# Changes to a minibinder against a DUF4468 domain-containing protein

An asparagine on a strand of the target, a DUF4468 domain-containing protein from Paraferrimonas sedimenticola, marked the site: its backbone was hydrogen-bonded to that of a 65-residue minibinder. All structures and binding outcomes described here came from computer modelling, and none was measured.

Target sequence: MILLSSKLFAGVEVVKPELETLAPDEGYAVLWVEMYGALPESMRLSADEAFQSGYSMKGIVGGANLHIVKLEQGRYYWKEVRGNSRIRFRIYEDFFSLNVQSGTLNYGGHVSITLNPRNLTGGSTFVNRSSQIYQELNKCCADFLDKYPLVYSGQGTDPYLETFWRANKTAESSSKSPAAPEVEGNQHE

Starting binder: MEDSLEMRAERRDDGDKANLDVTIYIRRDGRPMRLRYEFPNVPRALAPQLLAALERQAREEFGVQ

Here is the predicted structure of the unmutated complex.
Amino acid sequence: MILLSSKLFAGVEVVKPELETLAPDEGYAVLWVEMYGALPESMRLSADEAFQSGYSMKGIVGGANLHIVKLEQGRYYWKEVRGNSRIRFRIYEDFFSLNVQSGTLNYGGHVSITLNPRNLTGGSTFVNRSSQIYQELNKCCADFLDKYPLVYSGQGTDPYLETFWRANKTAESSSKSPAAPEVEGNQHE
Amino acid sequence: MEDSLEMRAERRDDGDKANLDVTIYIRRDGRPMRLRYEFPNVPRALAPQLLAALERQAREEFGVQ
Repeated sequence: MILLSSKLFAGVEVVKPELETLAPDEGYAVLWVEMYGALPESMRLSADEAFQSGYSMKGIVGGANLHIVKLEQGRYYWKEVRGNSRIRFRIYEDFFSLNVQSGTLNYGGHVSITLNPRNLTGGSTFVNRSSQIYQELNKCCADFLDKYPLVYSGQGTDPYLETFWRANKTAESSSKSPAAPEVEGNQHE
Repeated sequence: MEDSLEMRAERRDDGDKANLDVTIYIRRDGRPMRLRYEFPNVPRALAPQLLAALERQAREEFGVQ
């Protein structure tokens, strides 16, 4: 009976490329996957266009995984979770897609996957946590944020990133320090 | 059969910050869908603006009054 919550809020496994100047038809995808239960061999982010490359996320650890990947502009969707060579779980909800815009960091929401260790069946949920993603990117990936704007590119709407950008631009214009508070808006870190 | 949009929001204030947990239930052309948002630790002063903008943008995007 040792149920002591160790609140581990900083255990994010980050996988990112070296920062590059994007070609005119390229953007960065900012992919957040939280994995519970068994660990899959991979997760597949597939492109809508048959000839565009997608991304196979490998090396997934338990808990939070943040991957940054360069992709051609276009629409991508989480197709499946592959437990092993014979067992895979398809992702069918429309909100598991990402429309990569060129010249930006594209956030499409958090994906949480629970994979049953006994039979590798699972479930998935998507949730927009855009207020957290900026802060997390500042921890690992400030150089990406310095070079490219962060935008929401998932399904549905996200007024938070739009509002945050406007407040941040206003504070930066009226102050020499970008850390100057903008009416208690979320701060960049 | 009738198109609809309902936003349910839970707001928990903590000093100058608010924690928002929002679900938007949409029925359009007979299809249900749900959009989930979690915004921890947002500035409390922004919370009404964020909630209003979220509902307005969702109604515009999905064409539901």

That asparagine, Asn128, paired with Arg36 and Glu38 on the binder's third strand. The binder's helix lay against a second stretch of the target, from Gly156 to Thr163. Throughout, residues numbered up to 65 belong to the binder and all higher numbers to the target. Each variant was made from, and compared with, the working design, meaning the best one up to that point.

Variant 1. Changing phenylalanine 39 to tyrosine left predicted binding about the same. Either ring, projecting from the third strand, rested against target Ser131 and Tyr160, and the new hydroxyl added a hydrogen bond to Asp158. Such a bond may only repay the cost of taking both groups out of water. The starting sequence remained the working design.

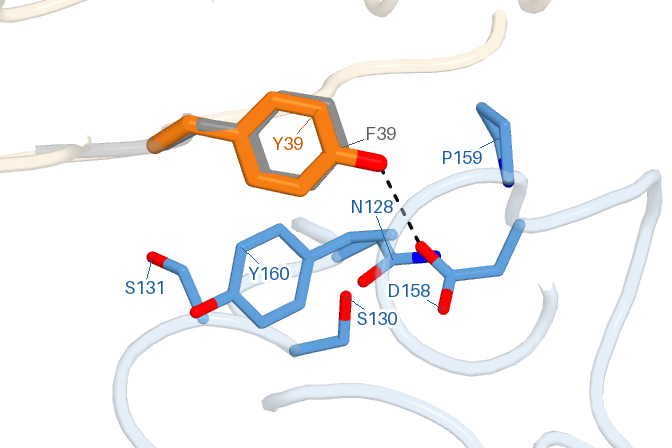
Phenylalanine 39 (gray) to tyrosine (orange), with target residues including Ser131, Asp158 and Tyr160 in blue. Dashes in these pictures mark polar contacts in a single prediction; only those that persist from model to model count as bonds in the text.

Variant 2. Leucine 35 to threonine, with arginine 36 to glutamate, was predicted to bind far worse. On the third strand, Leu35 had touched target Phe95 and Gly156, while Arg36 had lain against Val127 and paired with Asn128. The variant could not be placed reliably on the target and was dropped. A smaller nonpolar surface or the reversed charge could have been responsible, but neither change was tested alone.

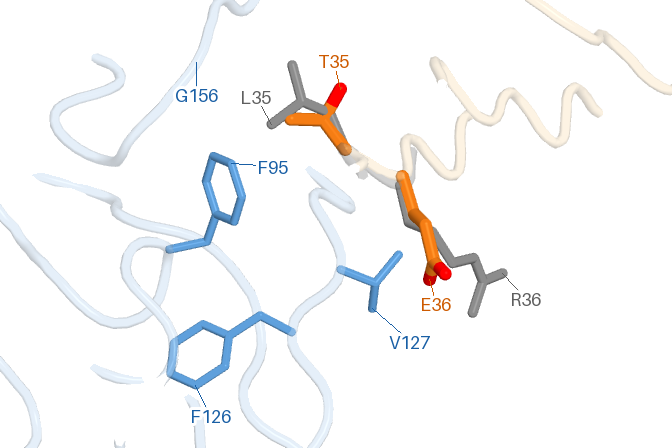
Leucine 35 to threonine and arginine 36 to glutamate, laid onto the earlier design's pose beside target Phe95, Val127 and Gly156.

Variant 3. The pairing of tyrosine 37 to serine with glutamine 49 to histidine came out far behind in the prediction. Tyr37, on the third strand, had leaned on target Asn128 and hydrogen-bonded to the backbone of Thr157, whereas Gln49, on the helix, had only grazed Thr163. The model found no dependable bound arrangement, so the loss could not be traced to either position. Both changes were discarded.

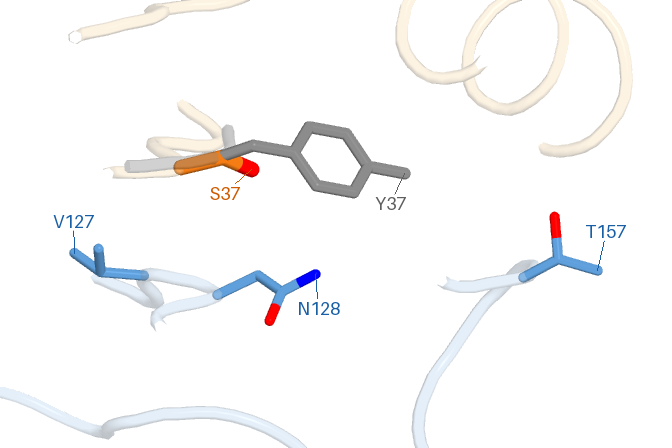
Tyrosine 37 to serine, near target Val127, Asn128 and Thr157.

Variant 4. Phenylalanine 39 to tyrosine, this time with proline 40 to alanine, was predicted to improve binding. Tyr39 again bonded to target Asp158, and Ala40 preserved the proline's backbone hydrogen bond to Ser131 and its contact with Gln132. On the helix, Gln49, Leu50 and Ala53 gained contact with target Phe164, while Glu61 lost contact with Thr157. Because the tyrosine alone had been neutral, the gain appeared to need the alanine, by itself or in concert with Tyr39. Proline restricts the backbone, and its removal may have let the strand and helix settle more comfortably. This variant became the working design.

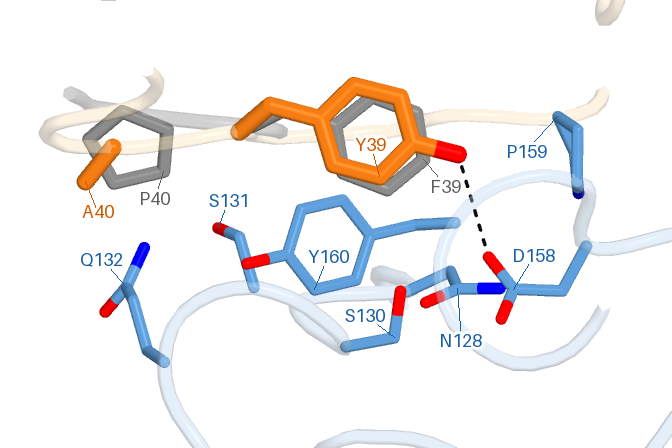
Phenylalanine 39 to tyrosine and proline 40 to alanine, with target Ser131, Gln132, Asp158 and Tyr160.

Variant 5. Glutamine 49 to valine came out about level in the prediction. Valine met target Phe164 from the helix just as glutamine had, although Ala53 lost its contact with that ring. A purely nonpolar side chain seemed to offer no net advantage here, and Gln49 stayed.

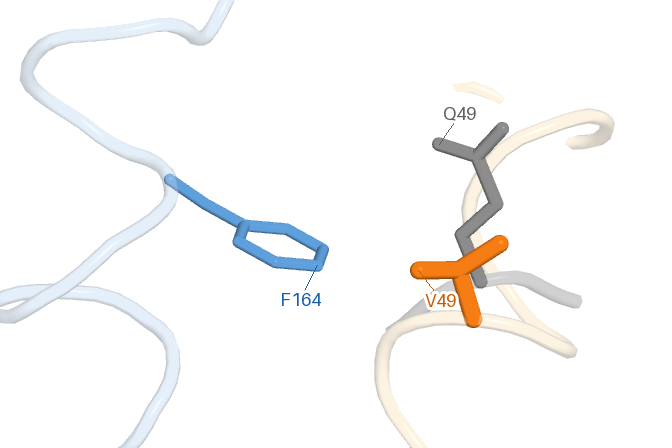
Glutamine 49 to valine, beside target Phe164.

Variant 6. Changing tyrosine 39 to aspartate was strongly disfavored by the calculation. The tyrosine had fitted against target Ser131 and Tyr160 and bonded to Asp158, but with aspartate the binder's placement became uncertain. The likely costs were the missing ring and a negative charge introduced near the acidic Asp158. Tyr39 was retained.

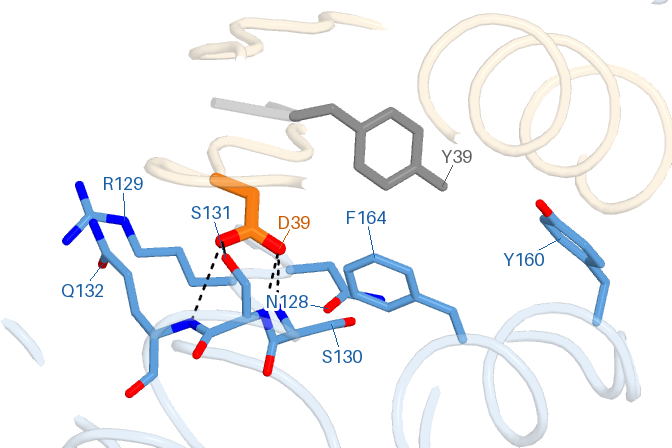
Tyrosine 39 to aspartate, among target residues including Arg129, Ser131 and Tyr160.

Variant 7. With tyrosine 37 changed to alanine, the design was about as likely to bind, by the model. Alanine still touched target Asn128 but gave up the hydrogen bond to the Thr157 backbone. The ring and its hydroxyl thus appeared dispensable in this background, which cautioned against blaming variant 3 simply on their loss. The change was not adopted.

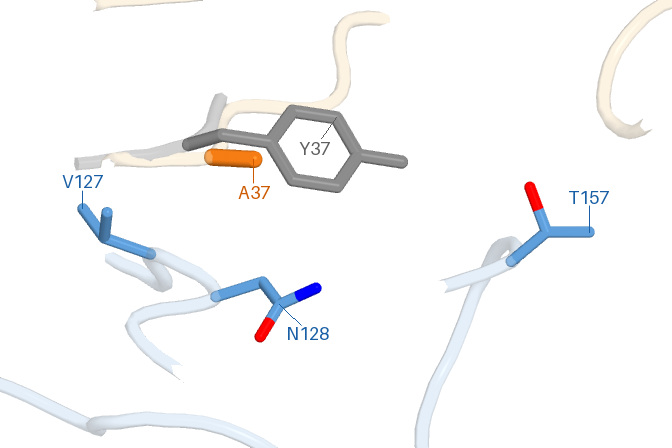
Tyrosine 37 to alanine, near target Val127, Asn128 and Thr157.

Variant 8. Glutamate 38 to glutamine made little difference to predicted binding. This strand residue kept its backbone pairing with target Asn128 and its contacts with Val127 and Arg129. The salt bridge to Arg129 became a hydrogen bond, a backbone bond to Gln132 disappeared, and binder Glu61 gained a bond to the Thr157 backbone. A neutral polar group of similar shape apparently served as well as the charge. The working design kept Glu38.

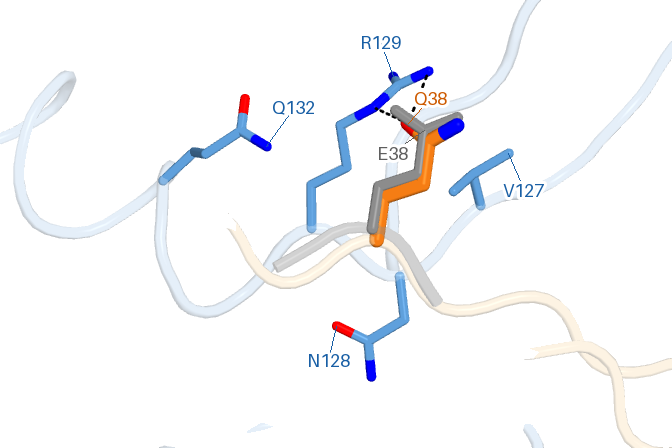
Glutamate 38 to glutamine, with target Val127, Asn128, Arg129 and Gln132.

Variant 9. Tyrosine 39 to isoleucine, combined with alanine 40 to glycine, was predicted to impair binding severely. Ile39 still reached target Tyr160 but no longer Ser131 or Asp158, and Gly40 held the backbone bond to Ser131 while losing Gln132. The binder shifted: Leu50 parted from target Pro159 and Tyr160, and Gln49 from Phe164, although Glu38 and Glu61 found new hydrogen bonds to Ser131 and Thr157, respectively. A branched side chain may have been a poor substitute for the flat ring, and glycine may have loosened the strand, but the effects were not separable. Neither change was kept.

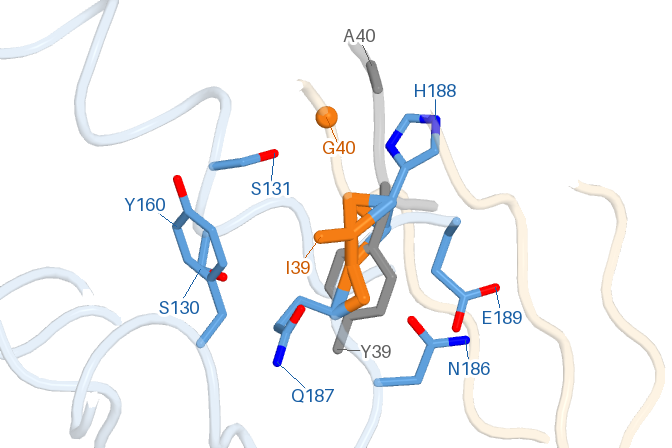
Tyrosine 39 to isoleucine and alanine 40 to glycine, with target residues including Ser130, Ser131 and Tyr160.

Variant 10. Valine 42 to tyrosine made the design much less likely to bind, by the model. Valine, late in the third strand, had only brushed target Tyr160. The tyrosine made fuller contact with it, but Leu50 lost Tyr160, Tyr39 lost Ser131, and Gln49 lost Phe164. The bulky ring probably gained its place by crowding its neighbors out of theirs, and Val42 stayed.

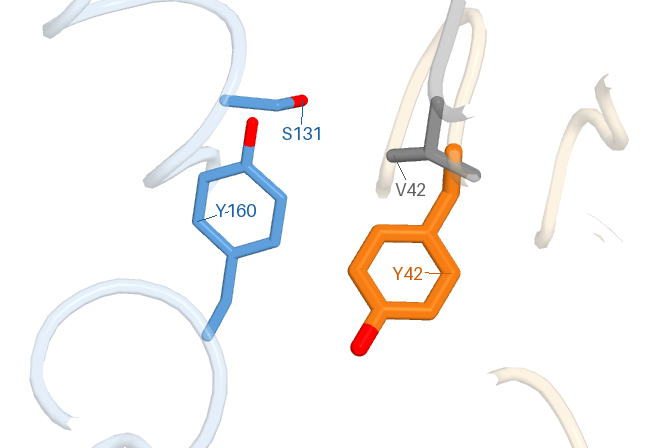
Valine 42 to tyrosine, beside target Ser131 and Tyr160.

Variant 11. Leucine 46 to tyrosine and alanine 53 to glutamate, both on the helix, were together neither favored nor disfavored by the calculation. Position 46 exchanged a glancing contact with target Asn168 for an equally light one with Phe164. Position 53 moved from Phe164 to Pro159, and Gln49 also lost Phe164. This part of the helix seemed to accommodate larger side chains without profiting from them, so the working design stood.

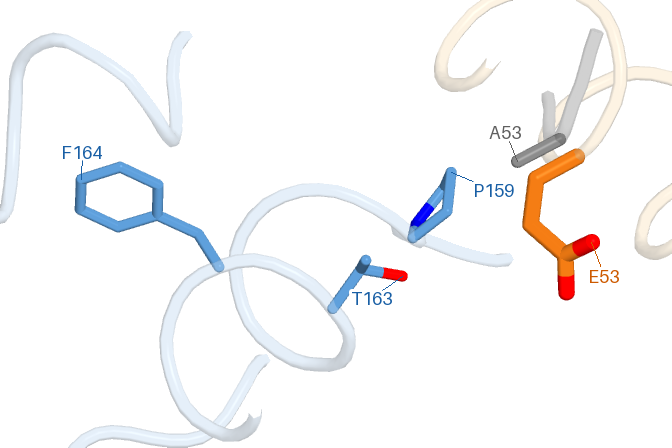
Alanine 53 to glutamate, near target Pro159, Thr163 and Phe164.

Variant 12. Alanine 58 to serine came out ahead in the prediction. This helix position made only marginal contact with target Thr157 before and after, so the contacts did not explain the gain. A small hydroxyl group might suit the polar edge of that target loop, though no new hydrogen bond to it was seen. Ser58 joined Tyr39 and Ala40 in the working design.

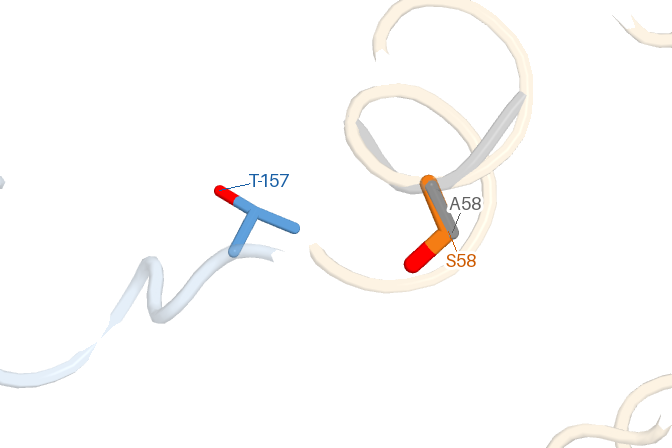
Alanine 58 to serine beside target Thr157, with the old binder laid onto the new pose.

Variant 13. Changing alanine 45 to glutamate and proline 48 to aspartate left predicted binding essentially unaltered. Neither helix position touched the target consistently, with the old side chains or the new. The added negative charges presumably stayed in water, and they were not carried forward.

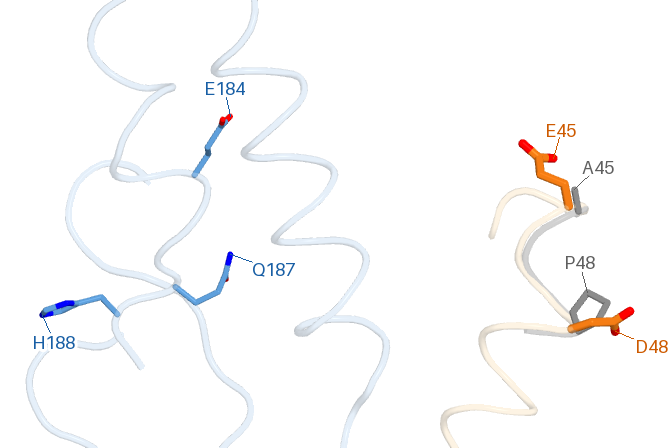
Alanine 45 to glutamate and proline 48 to aspartate, with target Glu184, Gln187 and His188.

Variant 14. Proline 48 to asparagine was predicted to bind worse. Neither residue had a lasting contact with the target, leaving no direct explanation. An effect on the start of the helix was possible, but proline itself did not seem essential, since aspartate had been tolerated alongside Glu45. Pro48 was retained.

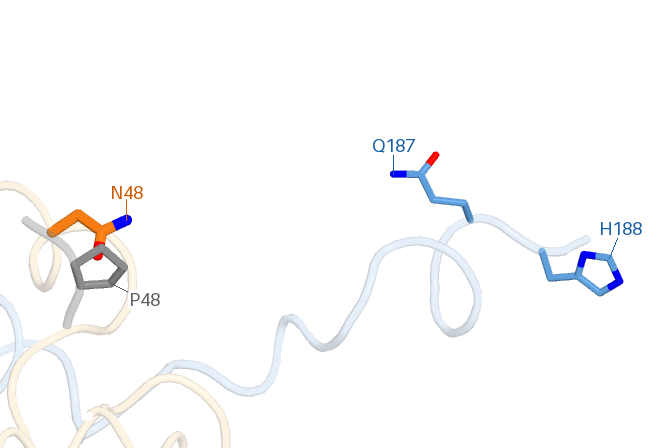
Proline 48 to asparagine, with target Gln187 and His188.

Variant 15. Tyrosine 37 to arginine, together with alanine 45 to lysine, was heavily disfavored by the calculation. Arg37 maintained the contact with target Asn128 and the bond to the Thr157 backbone, and it added a bond to the backbone of Gln155. Lys45, like the alanine, had no stable partner on the target. These contacts did not account for the loss. The added positive charge, or the cost of partly burying arginine, may have contributed, but neither change was isolated and both were dropped.

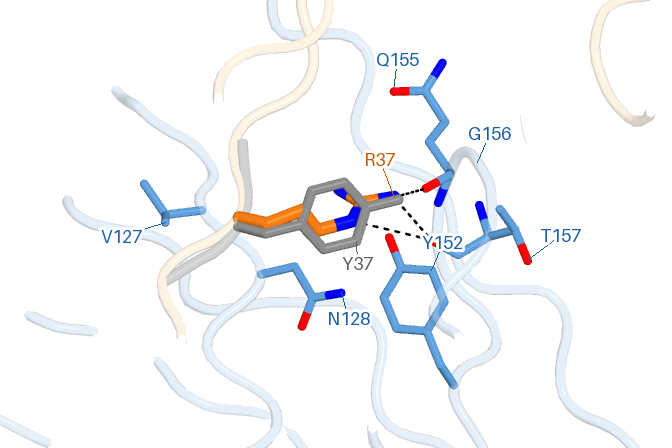
Tyrosine 37 to arginine, among target residues including Asn128, Gln155 and Thr157.

Variant 16. Aspartate 14 to arginine came out roughly even in the prediction. The position lay on the binder's first strand, away from the interface, which probably explained why reversing its charge mattered so little. Asp14 stayed.

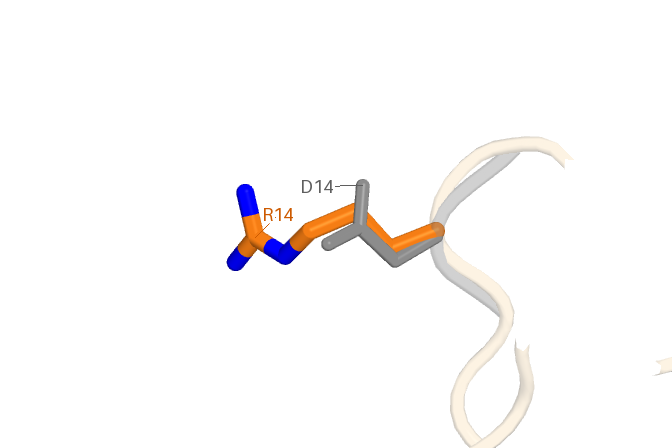
Aspartate 14 to arginine, with no target residue close enough to be drawn.

Variant 17. Changing tyrosine 39 to glutamate was predicted to impair binding. Glutamate left target Tyr160 and lay against Arg129, Ser130 and Ser131, hydrogen-bonding to both serines, with its negative charge close to that of Asp158. Binder Ala40 also lost Gln132, and Leu50 lost Phe164. The new bonds may explain why the penalty was milder than with aspartate, but they apparently could not offset the repulsion and the absent ring. The change was rejected.

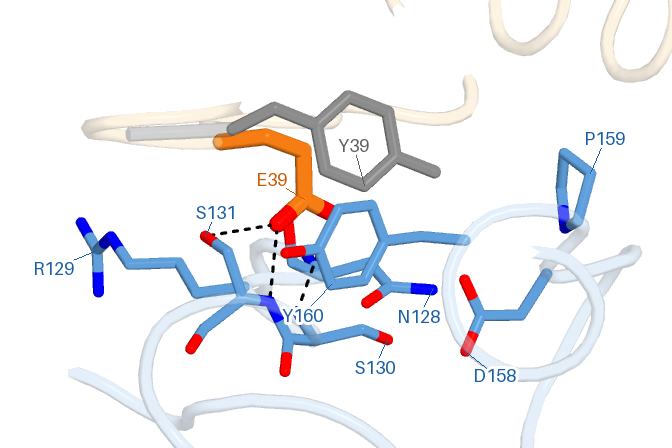
Tyrosine 39 to glutamate, with target Arg129, Ser130, Ser131, Asp158 and Tyr160.

Variant 18. Tyrosine 37 to asparagine, with leucine 46 to tryptophan, was predicted to bind about as well as the working design. Asn37 reproduced the tyrosine's contacts with target Asn128 and Thr157. Where Leu46 had met Phe164, the tryptophan also spread over Tyr160, Ala167, Pro178, Ala180 and Pro181 and bonded to the Ala179 backbone. Binder Arg56 gained a bond to the Glu184 backbone and Glu61 touched Thr157, while Gln57 lost its bond to Thr157. Much of the new contact involved the target's C-terminal stretch, which may be too flexible to reward it. Neither change was adopted.

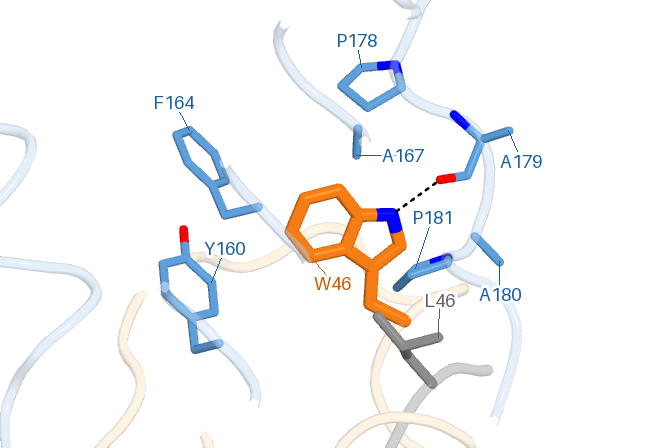
Leucine 46 to tryptophan, with target Tyr160, Phe164, Ala167 and Pro178 to Pro181.

The best design overall was variant 12, which carried phenylalanine 39 to tyrosine, proline 40 to alanine and alanine 58 to serine. It was predicted to bind far better than the starting binder, and its interface was modelled with confidence.

Final binder: MEDSLEMRAERRDDGDKANLDVTIYIRRDGRPMRLRYEYANVPRALAPQLLAALERQSREEFGVQ

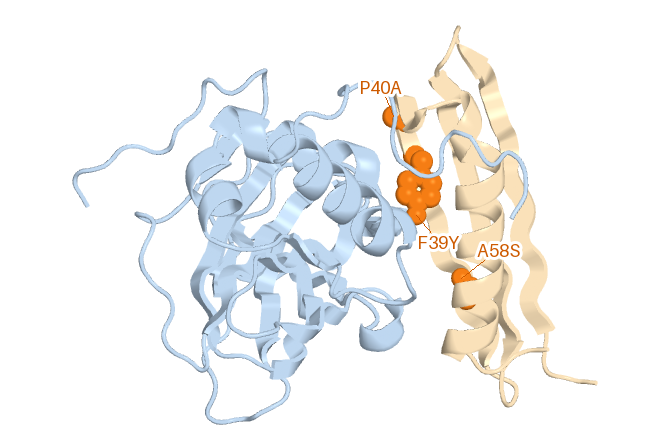
The whole final complex, with the target in pale blue, the binder in pale orange and the side chains that differ from the start as orange spheres.

The predictions favored a binder whose third strand paired with target Asn128 through the backbone of positions 36 and 38. They favored an aromatic ring at 39, lying against Ser131 and Tyr160, followed by alanine in preference to proline when that ring was tyrosine. Position 38 could face Arg129 with glutamate or glutamine, and position 37 accepted alanine or, alongside Trp46, asparagine. On the helix, nonpolar Leu46, Leu50, Ala53 and Leu54 covered the target patch formed by Pro159, Tyr160 and Phe164. Polar Gln57 bonded to Thr157, and serine was preferred to alanine at 58. The interface also included a salt bridge from Arg31 to target Asp94, Met33 against Phe95, and Phe62 against Gly156, none of which was varied.

The calculation disfavored an acidic residue at 39, near target Asp158, as well as a bulky tyrosine in place of Val42 and asparagine at 48. It also disfavored the combinations Thr35 with Glu36, Ser37 with His49, Ile39 with Gly40, and Arg37 with Lys45. Extra contacts alone did not ensure better predicted binding, and the favored designs kept both the strand pairing and the close fit around target Tyr160 intact.